Mutating a minibinder against bacterial acylphosphatase

Our target is a bacterial acylphosphatase: MKEIKCKVSGKVQMVMFRDFVQRKARSLGLRGTVENLEDGSLEAVAQGKVEDLETLIEHLHKGPFLARVLRVDVSWREPNEEFQGFKIIY

Our starting binder is: MKIFRYRGYLIVEFEDEEGKPYYIPFREEPDGYTYIAPDSDPDAPTEAEDVAEARRIIDEAERAQ

Every structure and outcome here comes from computer prediction, and none from a laboratory measurement.

1. We begin with three binder mutations, leucine 10 to phenylalanine, glutamate 15 to methionine and tyrosine 22 to methionine, and the variant ranks far worse than the start, our running best. Originally, Leu10 rests against the target's Leu66, Glu15 makes a backbone hydrogen bond to its Arg23, and Tyr22 grazes its Met16 and Asp19. The variant cannot be placed reliably on the target, and we cannot single out a cause.

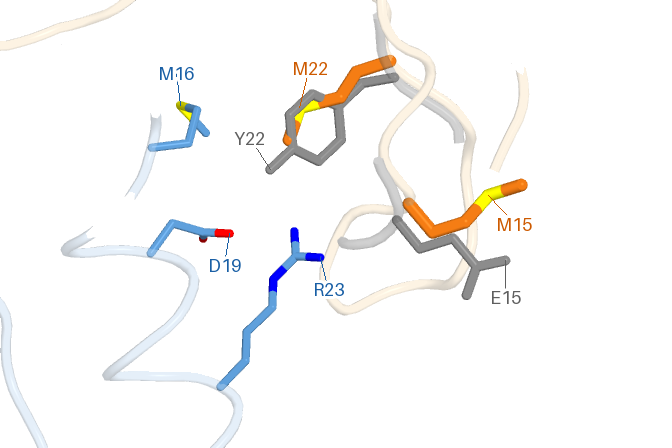
Tyrosine 22 and glutamate 15 each go to methionine, with old side chains gray, new ones orange, and target Met16, Asp19 and Arg23 blue. Throughout, dashed lines are the polar contacts of just the one model drawn; the description keeps to bonds found in a majority of the models.

2. Methionine 1 to valine, glutamate 15 to tyrosine and phenylalanine 26 to arginine together rank far worse. In the running best, Met1 lies against target Phe65, and Phe26 meets target Val15, Met16 and Leu66. No dependable complex emerges for the variant. Burying arginine's charge in that nonpolar patch is a plausible cause, though it is not tested alone.

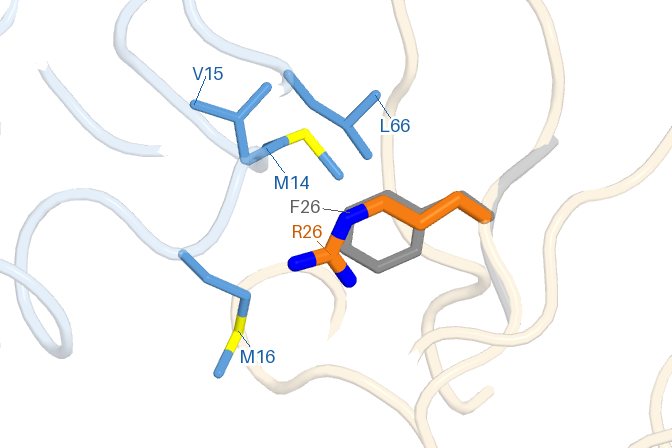
Phenylalanine 26 to arginine, overlaid on the earlier pose, with target Val15, Met16 and Leu66.

3. Next come phenylalanine 26 to methionine, tyrosine 35 to aspartate and alanine 37 to methionine, which rank far worse. The binder's Tyr35, on its fourth strand, pairs backbone to backbone with target Met14, packs against that residue and Met16, and hydrogen bonds to target Arg18. Binder Ala37 only brushes Met14. The variant's placement is uncertain, perhaps because two aromatic rings leave the interface at once.

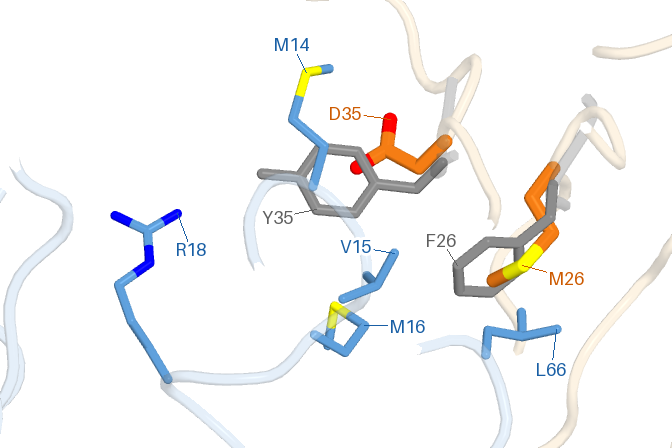
Phenylalanine 26 to methionine and tyrosine 35 to aspartate, overlaid on the earlier pose, with target Met14, Met16, Arg18 and Leu66.

4. With phenylalanine 14 to leucine, aspartate 16 to asparagine and aspartate 43 to asparagine, the design ranks far worse. Beforehand, binder Phe14 sits against target Met16, binder Asp16 skims target Arg23, and binder Asp43 forms a salt bridge with target Arg18 while touching Tyr90. Lost packing or lost charge could be responsible, but we have no trustworthy new arrangement to inspect.

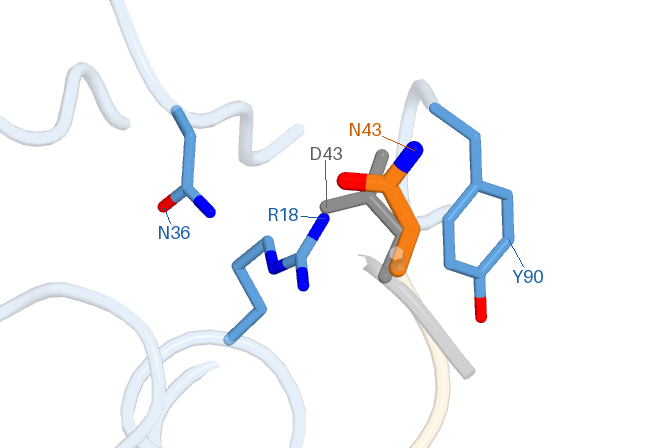
Aspartate 43 to asparagine, with target Arg18, Asn36 and Tyr90.

5. This variant combines glutamate 15 to leucine, tyrosine 35 to asparagine and alanine 37 to glycine, and ranks far worse. Its position on the target is unresolved. Asparagine can hydrogen bond, but lacks the broad ring that covers target Met14 and Met16, so suspicion falls on position 35, although the other mutations may contribute.

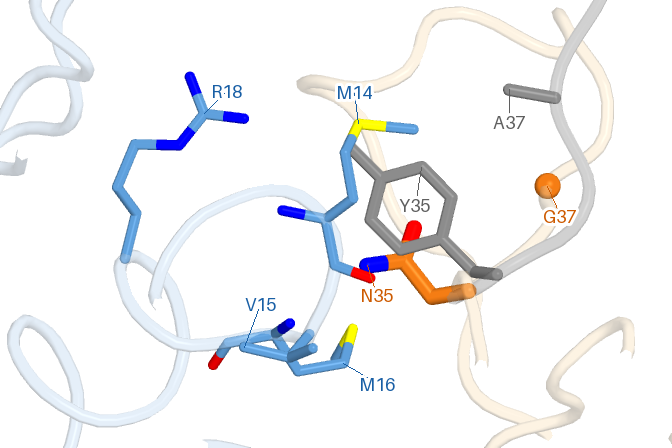
Tyrosine 35 to asparagine and alanine 37 to glycine, with target Met14, Met16 and Arg18.

6. Now take tyrosine 35 to tryptophan alone: it ranks far worse. That single mutation leaves us without a convincing complex, so an aromatic ring is not sufficient here. Tryptophan is bulkier and has no hydroxyl, and it may fit poorly where tyrosine both covers the target's methionines and reaches its Arg18.

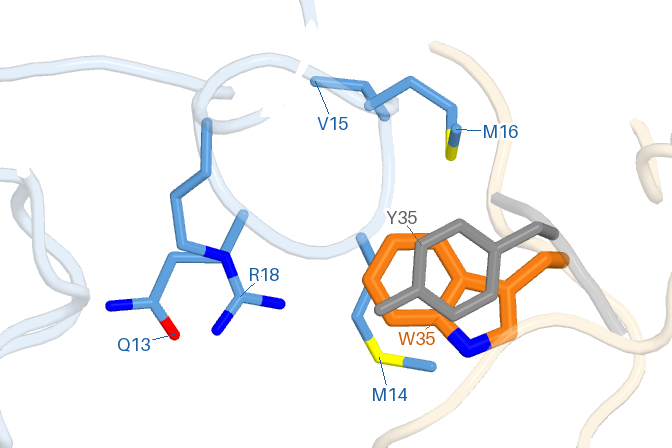
Tyrosine 35 to tryptophan, overlaid on the earlier pose, with target Met14, Met16 and Arg18.

7. Tyrosine 22 to histidine ranks about level with the running best. The tyrosine, on the binder's third strand, has only glancing contact with target Met16 and Asp19, and histidine makes no consistent contact. There seems to be little to lose here, and we stay with tyrosine.

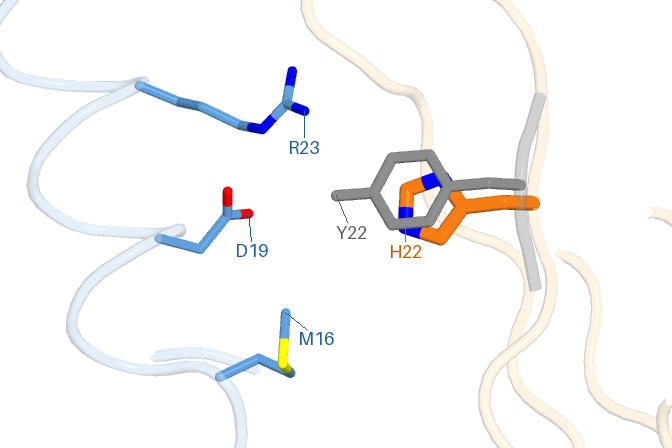
Tyrosine 22 to histidine, with target Met16, Asp19 and Arg23.

8. Glutamate 15 to leucine leaves the ranking essentially unchanged, and is not kept. The backbone hydrogen bond to target Arg23 survives, which probably explains why such a different side chain is tolerated. It also suggests that variant 5 suffers from its other mutations.

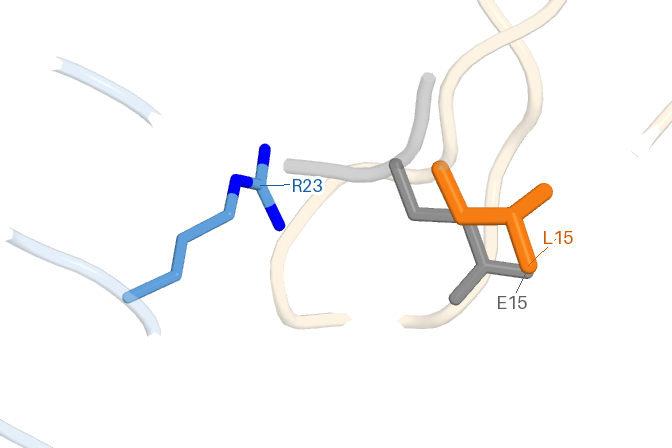
Glutamate 15 to leucine, with target Arg23.

9. For phenylalanine 26 to leucine, the ranking is far worse. The original ring lies across target Val15, Met16 and Leu66, and with leucine the binder finds no reliable placement. Both side chains are hydrophobic, so we can infer that the ring's size or flat shape matters.

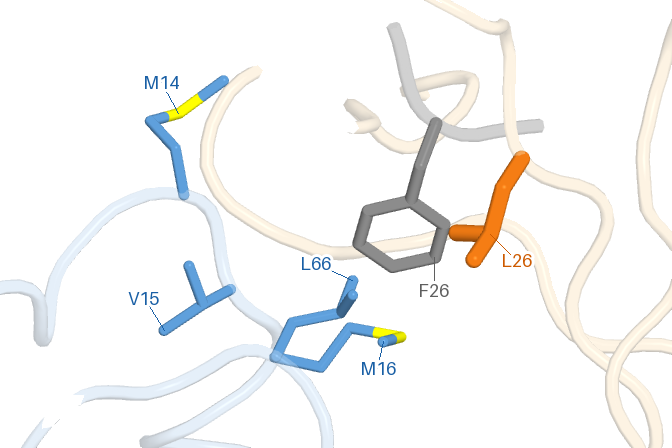
Phenylalanine 26 to leucine, with target Val15, Met16 and Leu66.

10. Threonine 34 to glutamate ranks better and becomes the running best. Threonine, on the fourth strand, packs against target Met14. Glutamate keeps that contact, and also lies along target Lys11 and forms a salt bridge with it. The likely advantage is a longer side chain that brings a negative charge to the lysine without giving up packing.

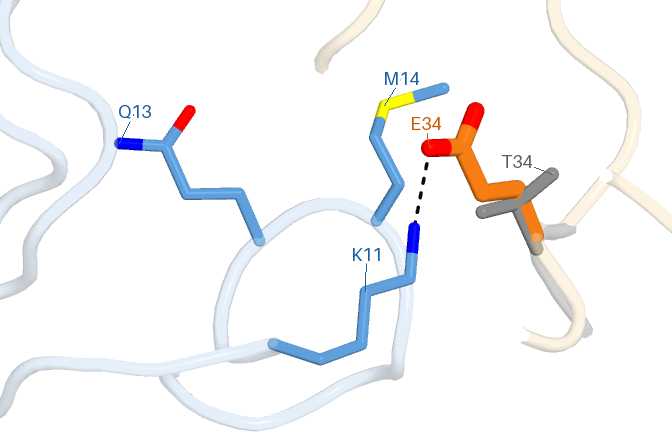
Threonine 34 to glutamate, with target Lys11, Gln13 and Met14.

11. Carrying Glu34 forward, we add methionine 1 to aspartate, isoleucine 24 to threonine and aspartate 31 to lysine; the variant ranks far worse. Position 1 loses its contact with target Phe65, and position 24 its contact with target Met16. Binder Asp31 has a salt bridge to target Lys11 in the running best, whereas lysine hardly meets it. Lost nonpolar packing and repulsion between like charges could both contribute.

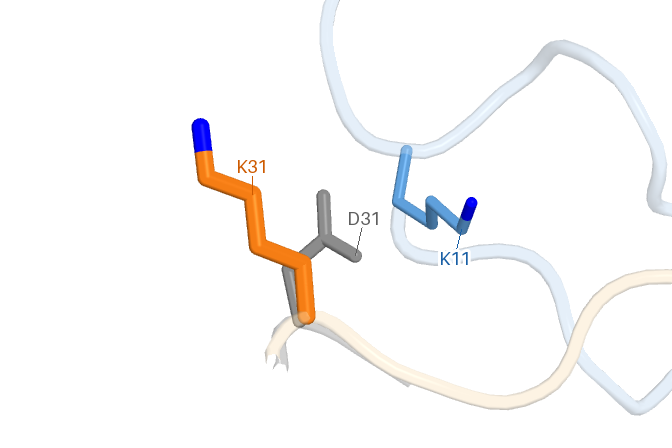
Aspartate 31 to lysine, with target Lys11.

12. Glutamate 18 to aspartate, glutamate 34 to alanine and aspartate 43 to isoleucine rank far worse as a set. Binder position 18 has no lasting target contact either way. Alanine gives up the salt bridge to target Lys11 and most of the packing. Isoleucine touches target Tyr90 and makes a backbone hydrogen bond to target Arg18, but cannot pair with its charge. The lost salt bridges are the likeliest explanation.

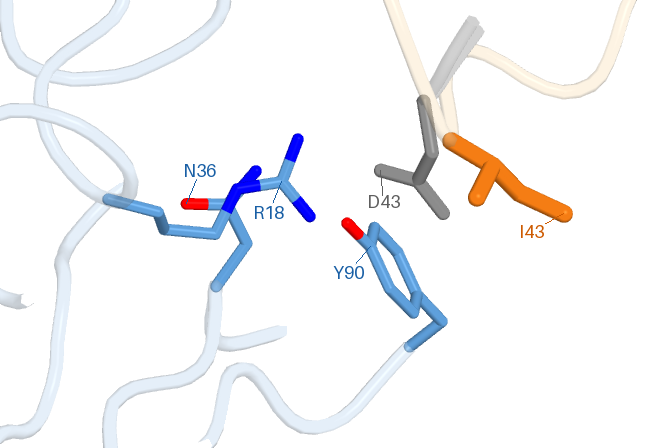
Aspartate 43 to isoleucine, with target Arg18, Asn36 and Tyr90.

13. When we take tyrosine 22 to phenylalanine, aspartate 31 to asparagine and aspartate 43 to asparagine, the result ranks far worse. Position 22 grazes target Arg23 before and after. Asn31 scarcely reaches target Lys11, while Asn43 still packs against target Arg18 and Tyr90, with a hydrogen bond replacing the salt bridge. Asparagine is close to aspartate in shape, so this points toward charge, without telling us which site matters more.

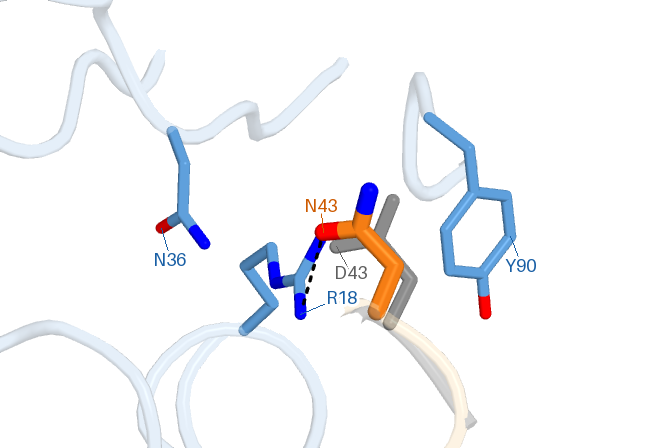
Aspartate 43 to asparagine, with target Arg18, Asn36 and Tyr90.

14. Phenylalanine 14 to methionine, glutamate 15 to leucine and phenylalanine 26 to leucine give a far worse ranking. They remove the binder's Phe14 ring from target Met16 and its Phe26 ring from target Val15 and Leu66, and no credible complex remains. Variant 9 suggests that the mutation at 26 could be enough, so we learn little about position 14.

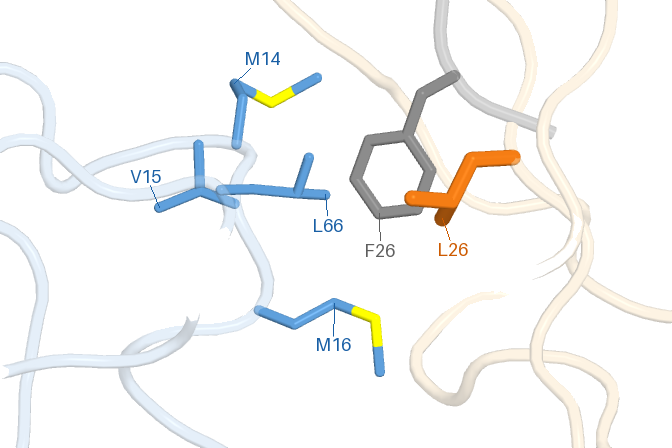
Phenylalanine 26 to leucine, with target Val15, Met16 and Leu66.

15. Methionine 1 to glutamine, isoleucine 3 to valine and glutamate 15 to leucine together rank better, and all three enter the running best. Gln1 touches target Phe65 more lightly than methionine does, Val3 retains the packing on that ring, and Leu15 retains the backbone hydrogen bond to target Arg23. These contacts do not explain the gain.

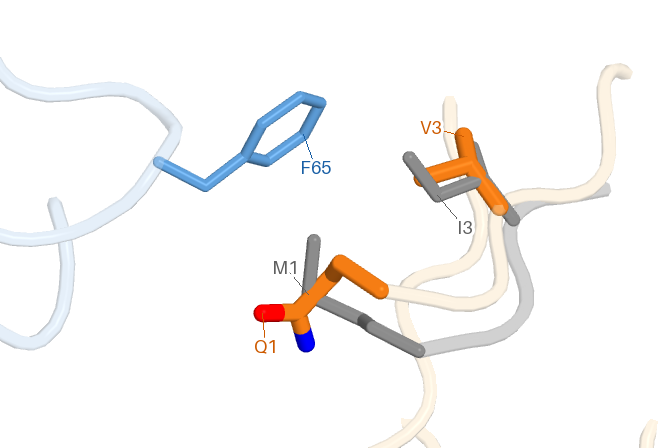
Isoleucine 3 to valine and methionine 1 to glutamine, with target Phe65.

16. On its own, alanine 44 to leucine ranks far worse. The alanine sits in a binder loop with no regular target contact, yet the variant cannot be positioned with confidence. The contacts offer no explanation, though the extra bulk might disturb the loop carrying binder Asp43 and Pro45.

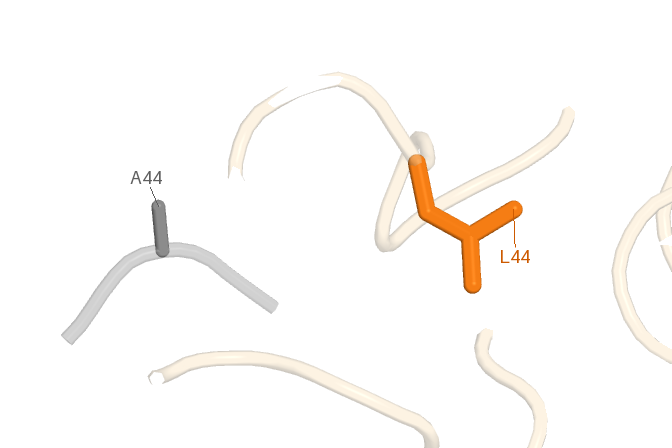
Alanine 44 to leucine, overlaid on the earlier pose, with no target residue near enough to draw.

17. Now we combine alanine 37 to serine, serine 40 to glycine and alanine 44 to leucine, and this ranks better, becoming the running best. Leu44 takes over from binder Asp43 in packing against target Tyr90, while Asp43 gains a backbone hydrogen bond to target Arg18 and a hydrogen bond to target Asn36. Position 37 still just brushes target Met14, and position 40 still has no consistent contact. Given variant 16, leucine appears to need one or both companions; perhaps glycine's flexibility lets the loop accommodate it.

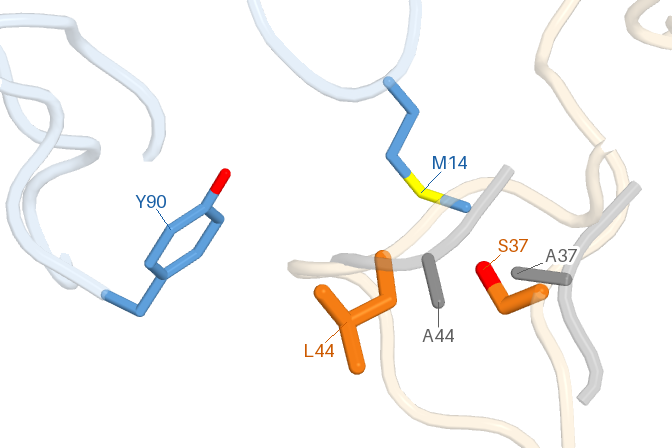
Alanine 44 to leucine and alanine 37 to serine, with target Met14 and Tyr90.

18. In this background, tyrosine 35 to tryptophan ranks worse. Tryptophan keeps the backbone pairing with target Met14 and the packing against Met14 and Met16, but loses the hydrogen bond to target Arg18. Elsewhere, binder Pro42 and Pro45 come away from those methionines, and binder Tyr22 loses a hydrogen bond to target Arg23. The larger ring may shift its surroundings as well as dropping a polar contact.

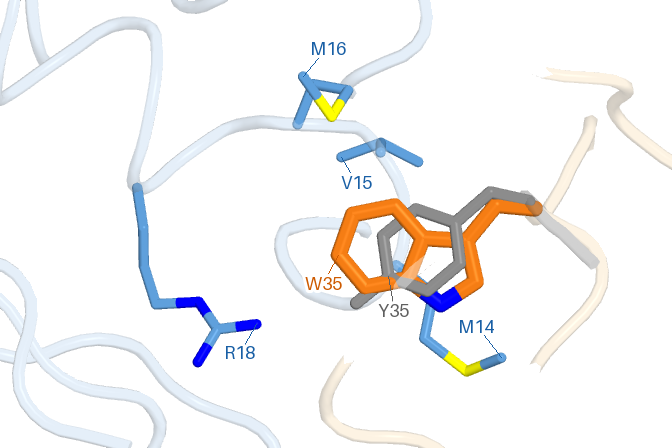
Tyrosine 35 to tryptophan, with target Met14, Met16 and Arg18.

19. Phenylalanine 14 to tyrosine, aspartate 43 to tyrosine and proline 45 to valine rank far worse. In the running best, binder Phe14 and Pro45 both lean on target Met16, and Asp43 engages target Arg18 and Asn36. The variant has no dependable placement, and any of these mutations could be responsible.

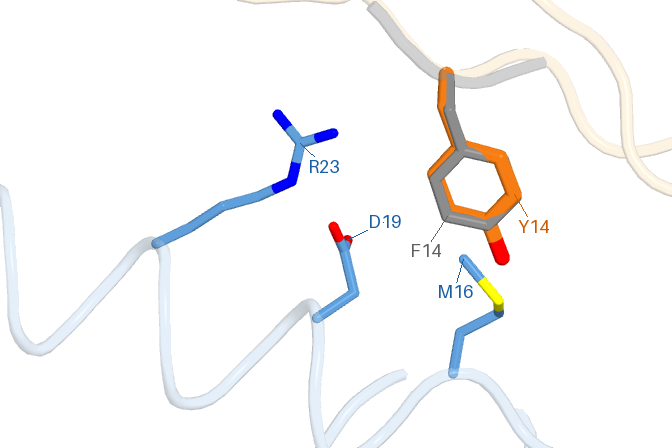
Phenylalanine 14 to tyrosine, overlaid on the earlier pose, with target Met16, Asp19 and Arg23.

The overall best is variant 17, carrying Gln1, Val3, Leu15, Glu34, Ser37, Gly40 and Leu44. It ranks far better than the start, and its interface is predicted with confidence.

Its sequence is: QKVFRYRGYLIVEFLDEEGKPYYIPFREEPDGYEYISPDGDPDLPTEAEDVAEARRIIDEAERAQ

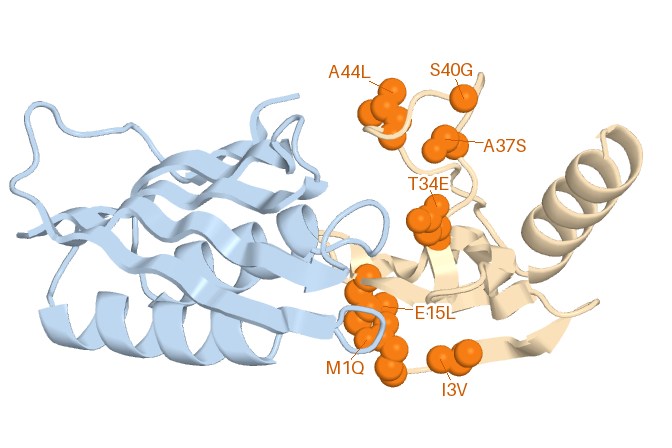
The final complex, with the target pale blue, the binder pale orange, and side chains that differ from the start as orange spheres.

So what does this target want? The predictions favor a closely fitted nonpolar surface over its Met14, Val15, Met16, Phe65 and Leu66. The clearest evidence is for the binder's Phe26, where leucine does not substitute, and Tyr35, which combines packing and backbone pairing with a hydrogen bond to target Arg18. Binder Val3, Leu10, Val12, Phe14, Ile24, Tyr33, Pro42 and Pro45 complete that surface, though none is tested alone.

Around it, the predictions favor acidic side chains facing the target's positive charges: binder Glu34 and Asp31 at target Lys11, and binder Asp43 at target Arg18. Only Glu34's benefit is isolated, and the salt bridge from binder Glu17 to target Arg26 goes untested. Binder position 15 works through a backbone hydrogen bond and accepts glutamate or leucine. Leucine at 44, against target Tyr90, is favored only alongside the other loop mutations.

What the predictions suggest avoiding is shrinking the ring at binder position 26, replacing tyrosine at 35 even with tryptophan, putting charge into the nonpolar patch, and neutralizing or reversing the acids that face the target's Lys11 and Arg18.